User: The target is the UPF0146 protein Metfor_2306 from Methanomicrobiales, or possibly one domain of it.

Target sequence: MGSYKHVEKCVGDYIAAHYTSPVEVGVGNNPGAAGIIHAAGVPVRCTDIRERIVPEGVVFHIDDVFEPDLSFYRDADVVYAIRPAIEMLPPLIALAENLGCDLLVYHLGFETYGSGGEKIDCGVLLHRYVRCSESVKER

Starting 63-residue minibinder: QNLSNMSIEEIKERIVELKAGAKDYLDFAEAVEPFIEEVAAKTNYTVLQLHEALEGFYKKLRQ

In silico complex, binder last:
Amino acid sequence: MGSYKHVEKCVGDYIAAHYTSPVEVGVGNNPGAAGIIHAAGVPVRCTDIRERIVPEGVVFHIDDVFEPDLSFYRDADVVYAIRPAIEMLPPLIALAENLGCDLLVYHLGFETYGSGGEKIDCGVLLHRYVRCSESVKER
Amino acid sequence: QNLSNMSIEEIKERIVELKAGAKDYLDFAEAVEPFIEEVAAKTNYTVLQLHEALEGFYKKLRQ
């Protein structure tokens, strides 16, 4: 539980500081980062393939990243995932590219996908696999 | 654990111990996560330095 809180705090703080419309994919039973983003005053949305409980005020939608409903992600400036299964990386990349937004991932253990993208030390290691060329310099 | 500086080799030895106690890869990975967090908190290593120093070693243990 300690590392659980630390990762979610670091990721949530980073996202709240750098983005205005984040969407978490695969929230599972762990809405901790989304809760931190929401508490910071940043509107955050969550998705999962199953019904999940999220904090009051956080928007949740059932969605399958392998066949996403793009309308749910309207105006997102980042999609993020915490400890996703590695096979979710190709569809996550495709989603972020289709939306024209950043993709940030915190991996379980020392896993990486491909070259690992751009690495961000925010107290834990985040991987940026998609960079929106028009706004990345300001974030 | 002392608050003294752990060497990379001491960190590797502890990761080997975590693998020996783990049932499978997920159990092992879940045990390593809080350990690396603790090391980063108690030493002068950054998370990035630890990742770079340990990635190859960790991948060998995963097999």

What is the site like?

Advisor: On the target, a loop carrying hydrophobic Leu108 and Phe110 lies near strand residues Tyr106, Lys119 and Leu125, with Arg83 and helix residues His6 and Val7 also contributing. The binder meets this surface with helices 2 and 3. All structures and effects on binding are computed estimates, untested by experiment. Each mutant builds on the baseline, the best design so far.

User: What do I36T, E37L and A53G do?

Advisor: This mutant scores below the start and is dropped. In helix 2, Thr36 keeps isoleucine's contact with target Phe110, but Leu37 only grazes target His6, where glutamate rested. Position 53 lies outside the interface, though glycine may loosen helix 3. Any of these could contribute.

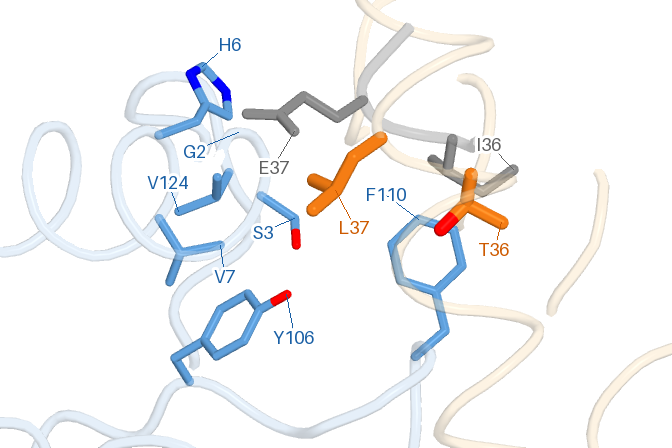
E37L and I36T, with old side chains in gray, new ones in orange, and target residues including His6 and Phe110 in blue. In every panel, a dashed line is a polar contact in that particular model; the text goes by what most predictions agree on, which may be fewer bonds.

User: And E33Q, V47I and E55K?

Advisor: Predicted affinity falls, and the mutant cannot be placed reliably. In the baseline, helix 2's Glu33 forms a salt bridge with target Arg83 and hydrogen-bonds to target Tyr106. Neutral glutamine would forfeit the charge pairing, although the helix 3 edits may also matter.

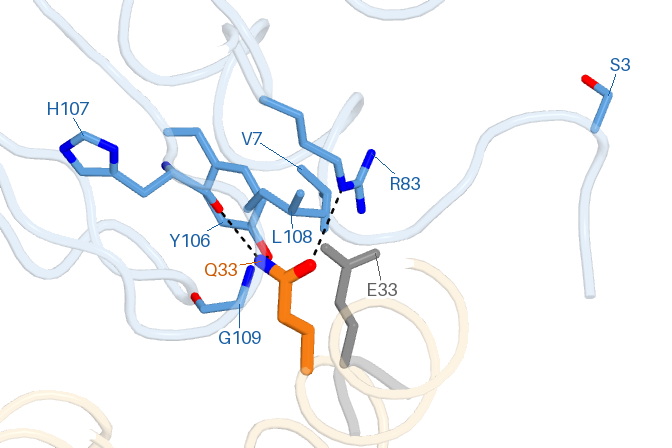
E33Q near target Arg83 and Tyr106.

User: What about A29P, E30R and E55Q?

Advisor: They are predicted to be very damaging, leaving no dependable pose. Binder Ala29 normally rests against target Leu108, while Glu30 and Glu55 make little or no contact. Proline lacks the backbone hydrogen a helix needs, so it plausibly distorts helix 2.

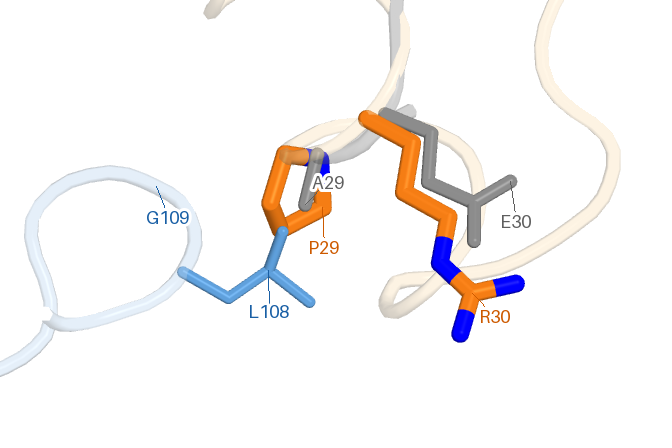
E30R and A29P laid onto the earlier pose, near target Leu108 and Gly109.

User: How do E33D, E37L and N44D fare?

Advisor: The mutant ranks level with the start, which remains the baseline. Though shorter, binder Asp33 keeps the bonds to target Arg83 and Tyr106 and adds one to the target's Gly109 backbone, suggesting that either acid fits. Binder Leu37 makes only glancing contact, and loop residue Asp44 nothing lasting.

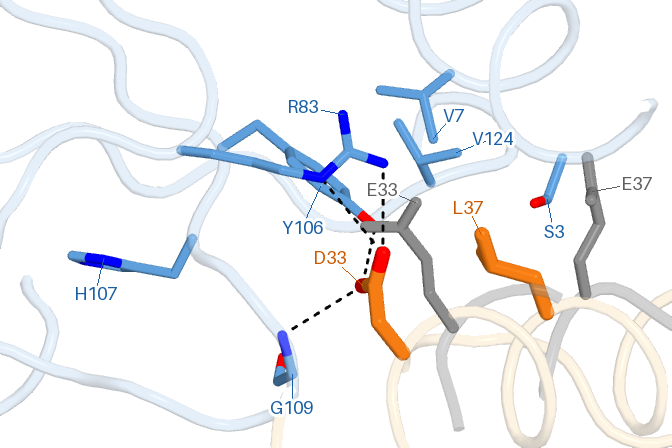
E33D and E37L with target Val7, Arg83, Tyr106 and Gly109.

User: What does V47P do alone?

Advisor: Predicted affinity rises, making this the baseline. Early in helix 3, valine lay against target Val124 and Leu125; proline meets Asp121 and Val124, and binder His51 gains target Lys119. Proline often suits a helix's first turn, and its rigidity may help seat this one.

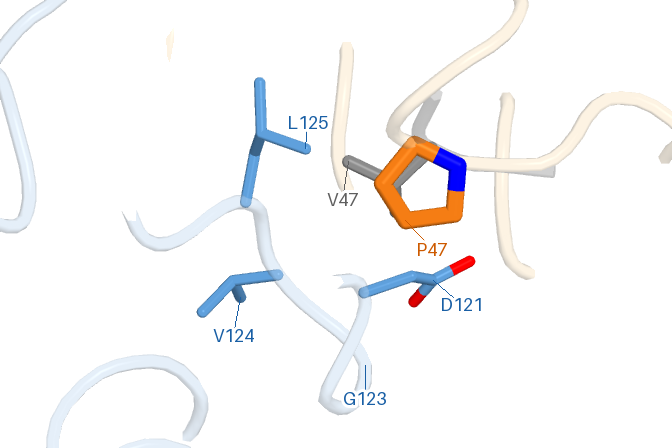
V47P beside target Asp121, Val124 and Leu125.

User: And K60R?

Advisor: It is predicted to be tolerated, without gain, and is not kept. Both side chains are positive, and neither engages the target from this part of helix 3.

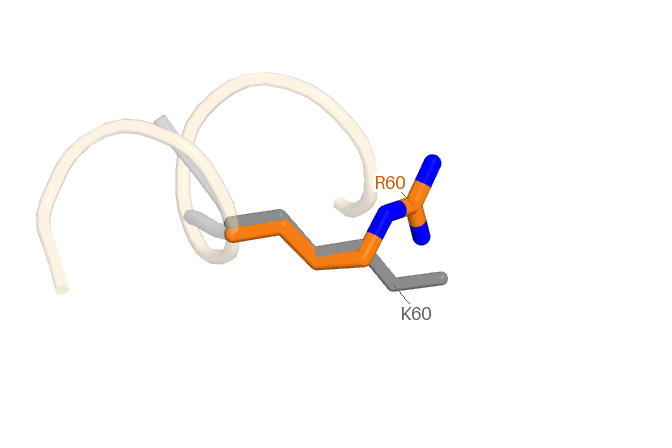
K60R, with no target residue close enough to draw.

User: What happens with L26F, P47I and R62L?

Advisor: The mutant ranks lower. Binder Phe26 gains contact with target Leu108, and Leu62 loses arginine's faint touch on target Glu111. Ile47 returns to valine's contacts, while binder Leu48 and His51 lose target Leu125 and Lys119, respectively. That fits a role for proline in positioning helix 3.

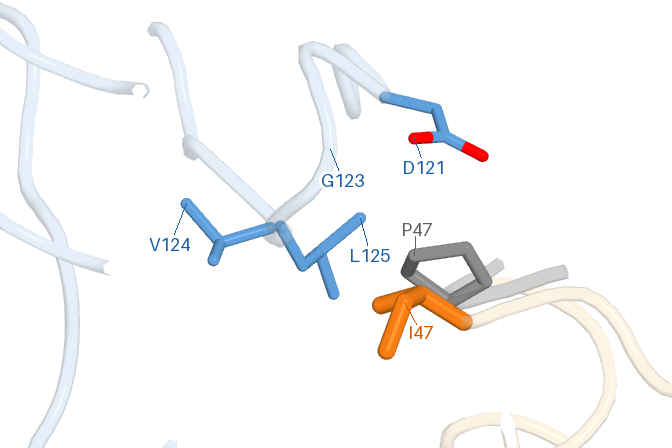
P47I near target Asp121, Val124 and Leu125.

User: How about I36Y, E37N and L50V?

Advisor: By the model, binding is far less likely, and no reliable arrangement emerges. In the baseline, Ile36 presses on target Phe110, Leu50 brushes it, and Glu37 meets target Ser3 and His6. Bulky tyrosine may crowd Phe110, but its effect is not isolated.

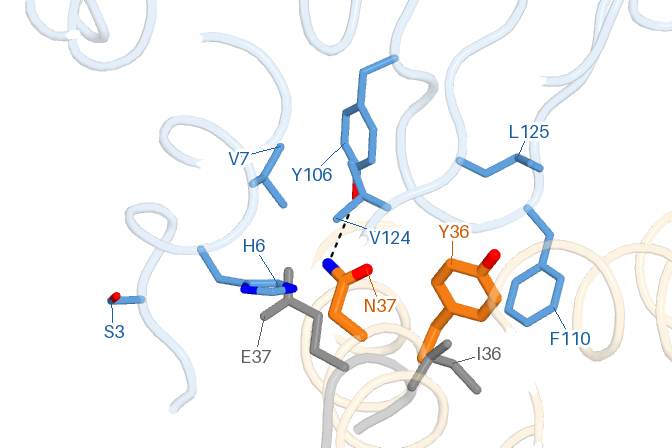
E37N and I36Y near target Ser3, His6 and Phe110.

User: What about E37L, E55H and K59E?

Advisor: This mutant scores above the baseline and replaces it. Binder Leu37 trades target Ser3 and His6 for Val7, a hydrophobic match. In helix 3, positions 55 and 59 give up hydrogen bonds to target Thr112, while His55 settles against target Phe110. Earlier mutants containing E37L showed no gain, so context or the accompanying edits probably matter.

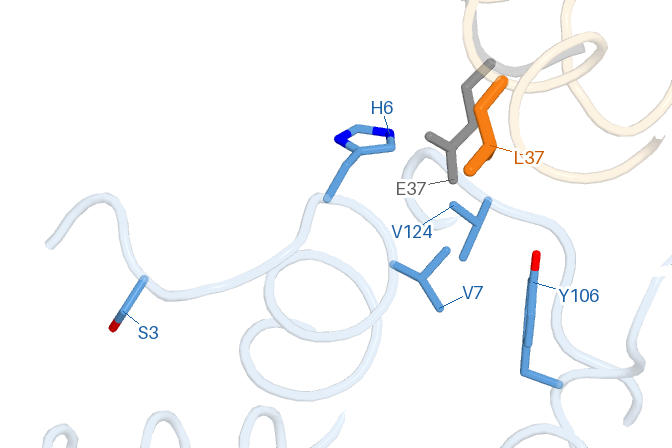
E37L beside target Ser3, His6 and Val7.

User: And I15L?

Advisor: Predicted affinity holds steady, so Ile15 stays. This conservative swap sits in helix 1, without lasting target contact before or after.

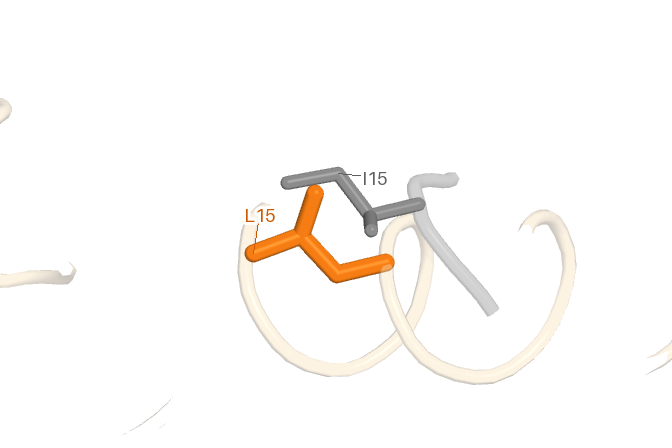
I15L, with no target residue near enough to show.

User: What do Y25Q, E33D and L37M do?

Advisor: The mutant ranks far lower. In helix 2, Gln25 loses tyrosine's hydrogen bond and packing with target Glu111. Asp33 keeps its bridge to target Arg83, and Met37 touches target Ser3 and Val7. Binder His51 also loses target Phe110. A looser hold on that loop may contribute, but no single edit can be blamed.

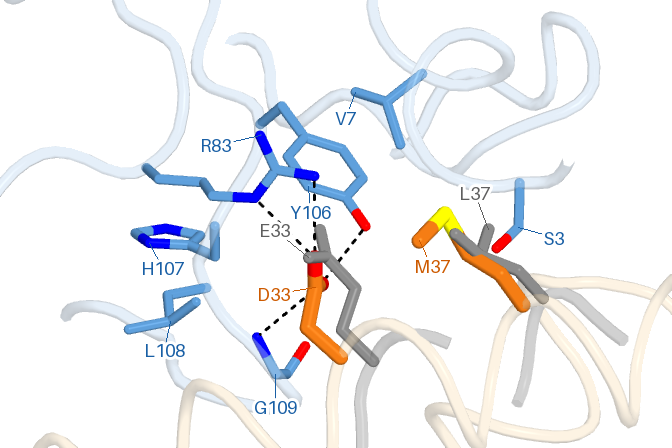
E33D and L37M with target Ser3, Val7, Arg83 and Tyr106.

User: How do V16A, I36S and H51W fare?

Advisor: Together they are predicted to be advantageous, and all carry forward. In helix 3, His51 touched target Phe110, Lys119 and Leu125. Tryptophan spans Thr112, Lys119, Leu125 and His127 and hydrogen-bonds to Thr112. Binder Ser36 retains contact with target Phe110, which binder Leu50 gains and His55 loses; Ala16 is outside the interface. Tryptophan's broad ring is a plausible contributor, though untested alone.

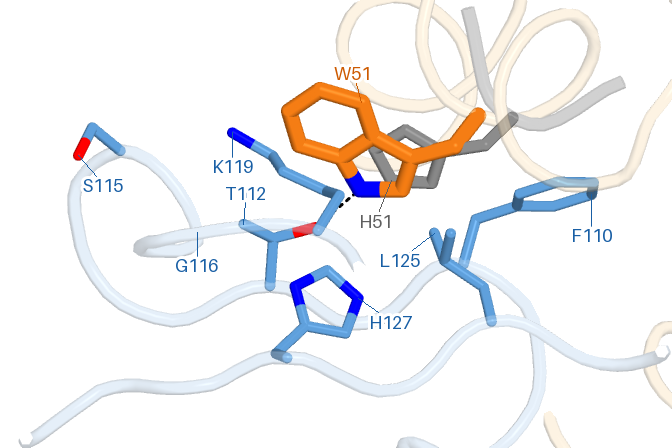
H51W among target Thr112, Lys119, Leu125 and His127.

User: What about L26I, E33F and L54F?

Advisor: Predicted affinity falls steeply, and the binder's placement becomes uncertain. Its Phe33 cannot reproduce glutamate's bonds to target Arg83 and Tyr106, and Phe54 may overfill leucine's space against target Phe110. Binder Leu26 had only skimmed target Leu108.

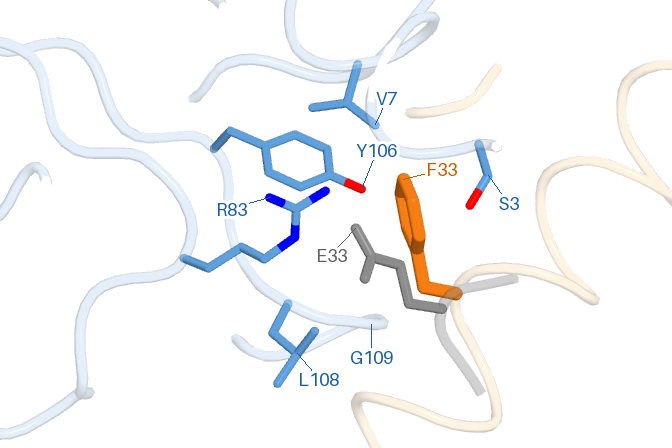
E33F laid onto the earlier pose, near target Arg83 and Tyr106.

User: And L3I, S7T and Y25N?

Advisor: By the model, this mutant is more likely to bind, and it becomes the baseline. Binder loop positions 3 and 7 stay off the target. Asn25 gives up tyrosine's hold on target Glu111, which now forms a salt bridge with binder Arg62. The tyrosine is evidently dispensable here, but the contacts do not clearly explain the gain.

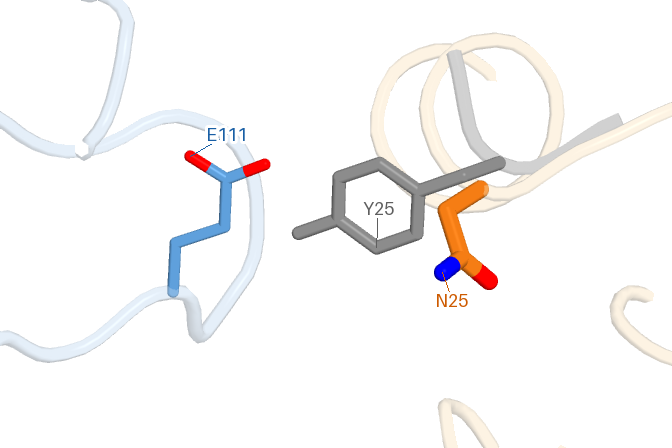
Y25N with target Glu111.

User: What does L48F do?

Advisor: It scores about the same, so Leu48 stays. Both side chains reach from helix 3 to target Lys119 and Leu125, suggesting that leucine already supplies enough hydrophobic surface.

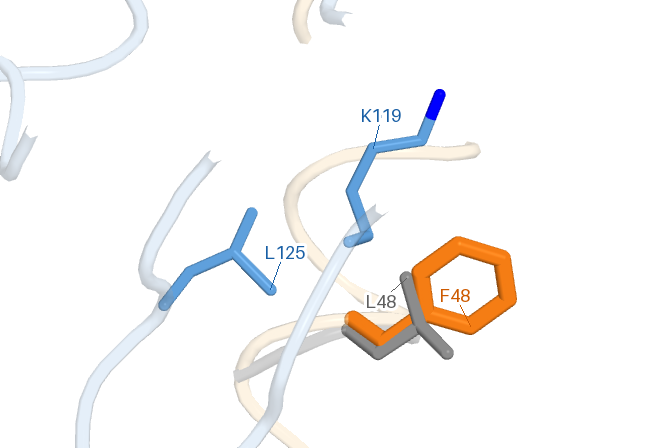
L48F beside target Lys119 and Leu125.

User: How about P47W, L48E and W51Q?

Advisor: This mutant scores far below the baseline, and the binder shifts. Trp47 meets target Phe110 and Leu125, abandoning Asp121 and Val124, while binder Glu48 disengages. Gln51 holds the target's loop, including Glu111's backbone, but loses Lys119, Leu125 and His127. Binder Leu37 also leaves target Val7. Helix 3 seems to lose much of its fit against the strands.

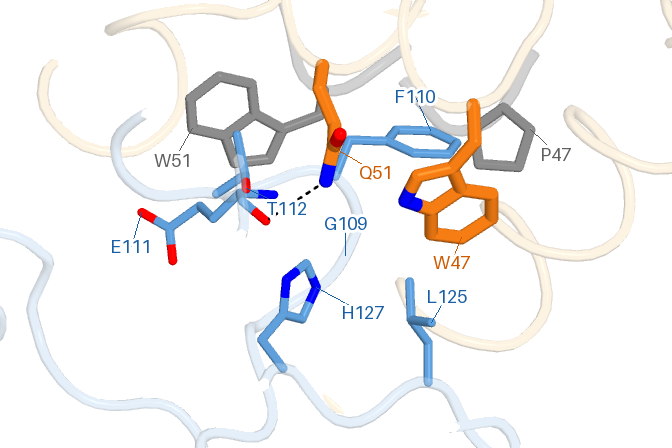
W51Q and P47W near target Phe110, Thr112 and Leu125, with the old binder laid onto the new pose.

User: What happens with A16V, D27E and Y45F?

Advisor: The ranking hardly moves, and the baseline stands. These positions, in helix 1, helix 2 and the loop before helix 3, make no persistent target contact in either form.

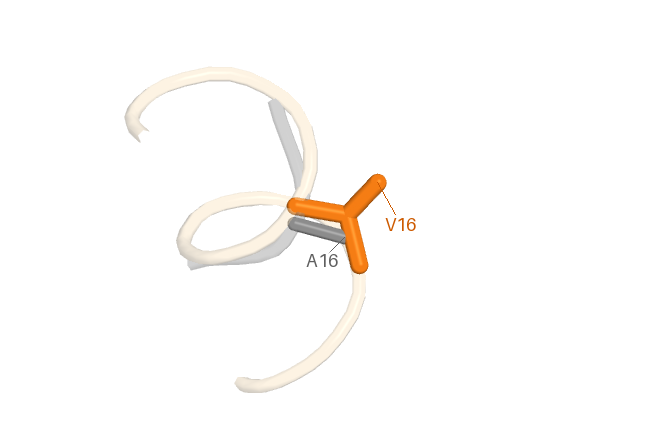
A16V, with no target residue within drawing range.

User: And R62N?

Advisor: Predicted affinity is essentially unchanged, and Arg62 stays. Asparagine removes the salt bridge from the end of helix 3 to target Glu111, which binder Ala29 now touches. The bridge may add little, as is common for charge pairs exposed to water.

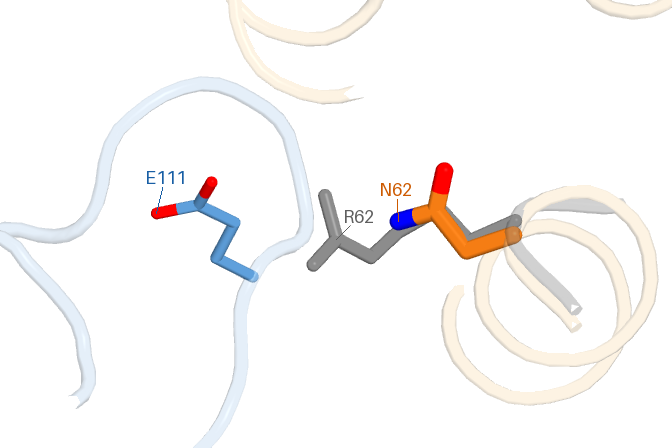
R62N with target Glu111.

User: What do L26V, T46H and L48D do?

Advisor: They are predicted to be highly damaging. Binder Val26 loses a faint contact with target Leu108, and loop residue His46, like threonine, only brushes target Asp121. Asp48 loses target Leu125 and scarcely reaches Lys119. Packing also lapses between binder Glu33, Pro47 and Leu50 and target Tyr106, Val124 and Phe110, respectively. As with L48E, an acid probably replaces leucine poorly, though neither edit appears alone.

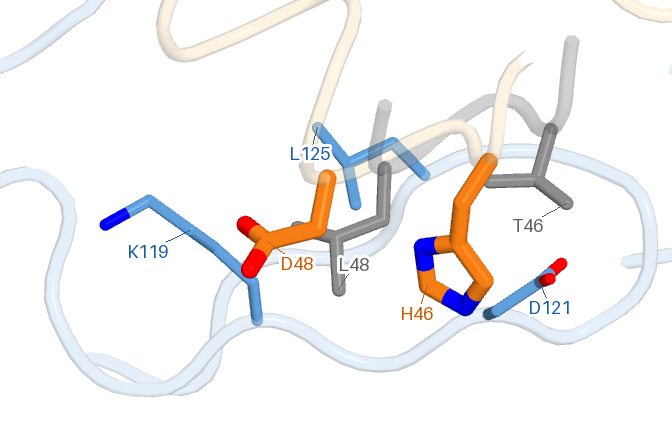
L48D and T46H near target Lys119, Asp121 and Leu125.

User: Which design comes out best overall?

Advisor: The one carrying L3I, S7T, V16A, Y25N, I36S, E37L, V47P, H51W, E55H and K59E. It ranks far higher than the start, with a confidently predicted interface.

Its sequence: QNISNMTIEEIKERIAELKAGAKDNLDFAEAVEPFSLEVAAKTNYTPLQLWEALHGFYEKLRQ

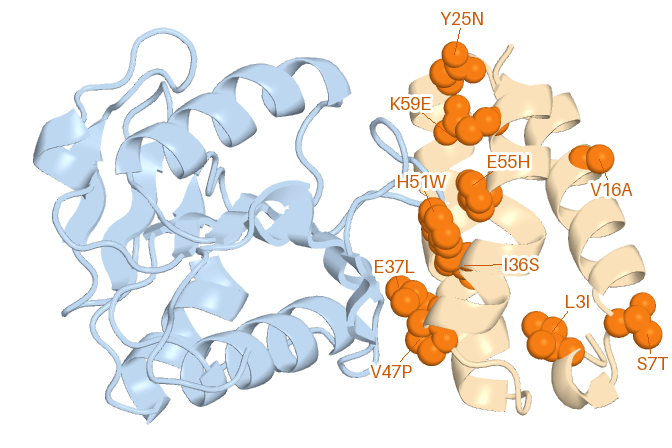
The whole final complex, with the target pale blue, the binder pale orange and side chains that differ from the start as orange spheres.

User: What does this target want from a binder?

Advisor: The predictions favor a largely hydrophobic cradle for target Phe110, formed by binder Val32, Ser36, Leu50, Leu54 and Tyr58. On helix 2, they favor an acid at 33 for target Arg83 and Tyr106, with small Ala29 against target Leu108 and Leu37 against target Val7. Facing the target's strands, they favor proline at binder position 47, the only gain traced to a single edit, a hydrophobic side chain at 48 and tryptophan at 51. Bonds to target Glu111 from binder positions 25 and 62 each appear optional.

The warnings come from combined edits, so they are less certain: avoid proline within helix 2, loss of the charge at 33, acids at 48, and bulky aromatics at 36, 47 or 54.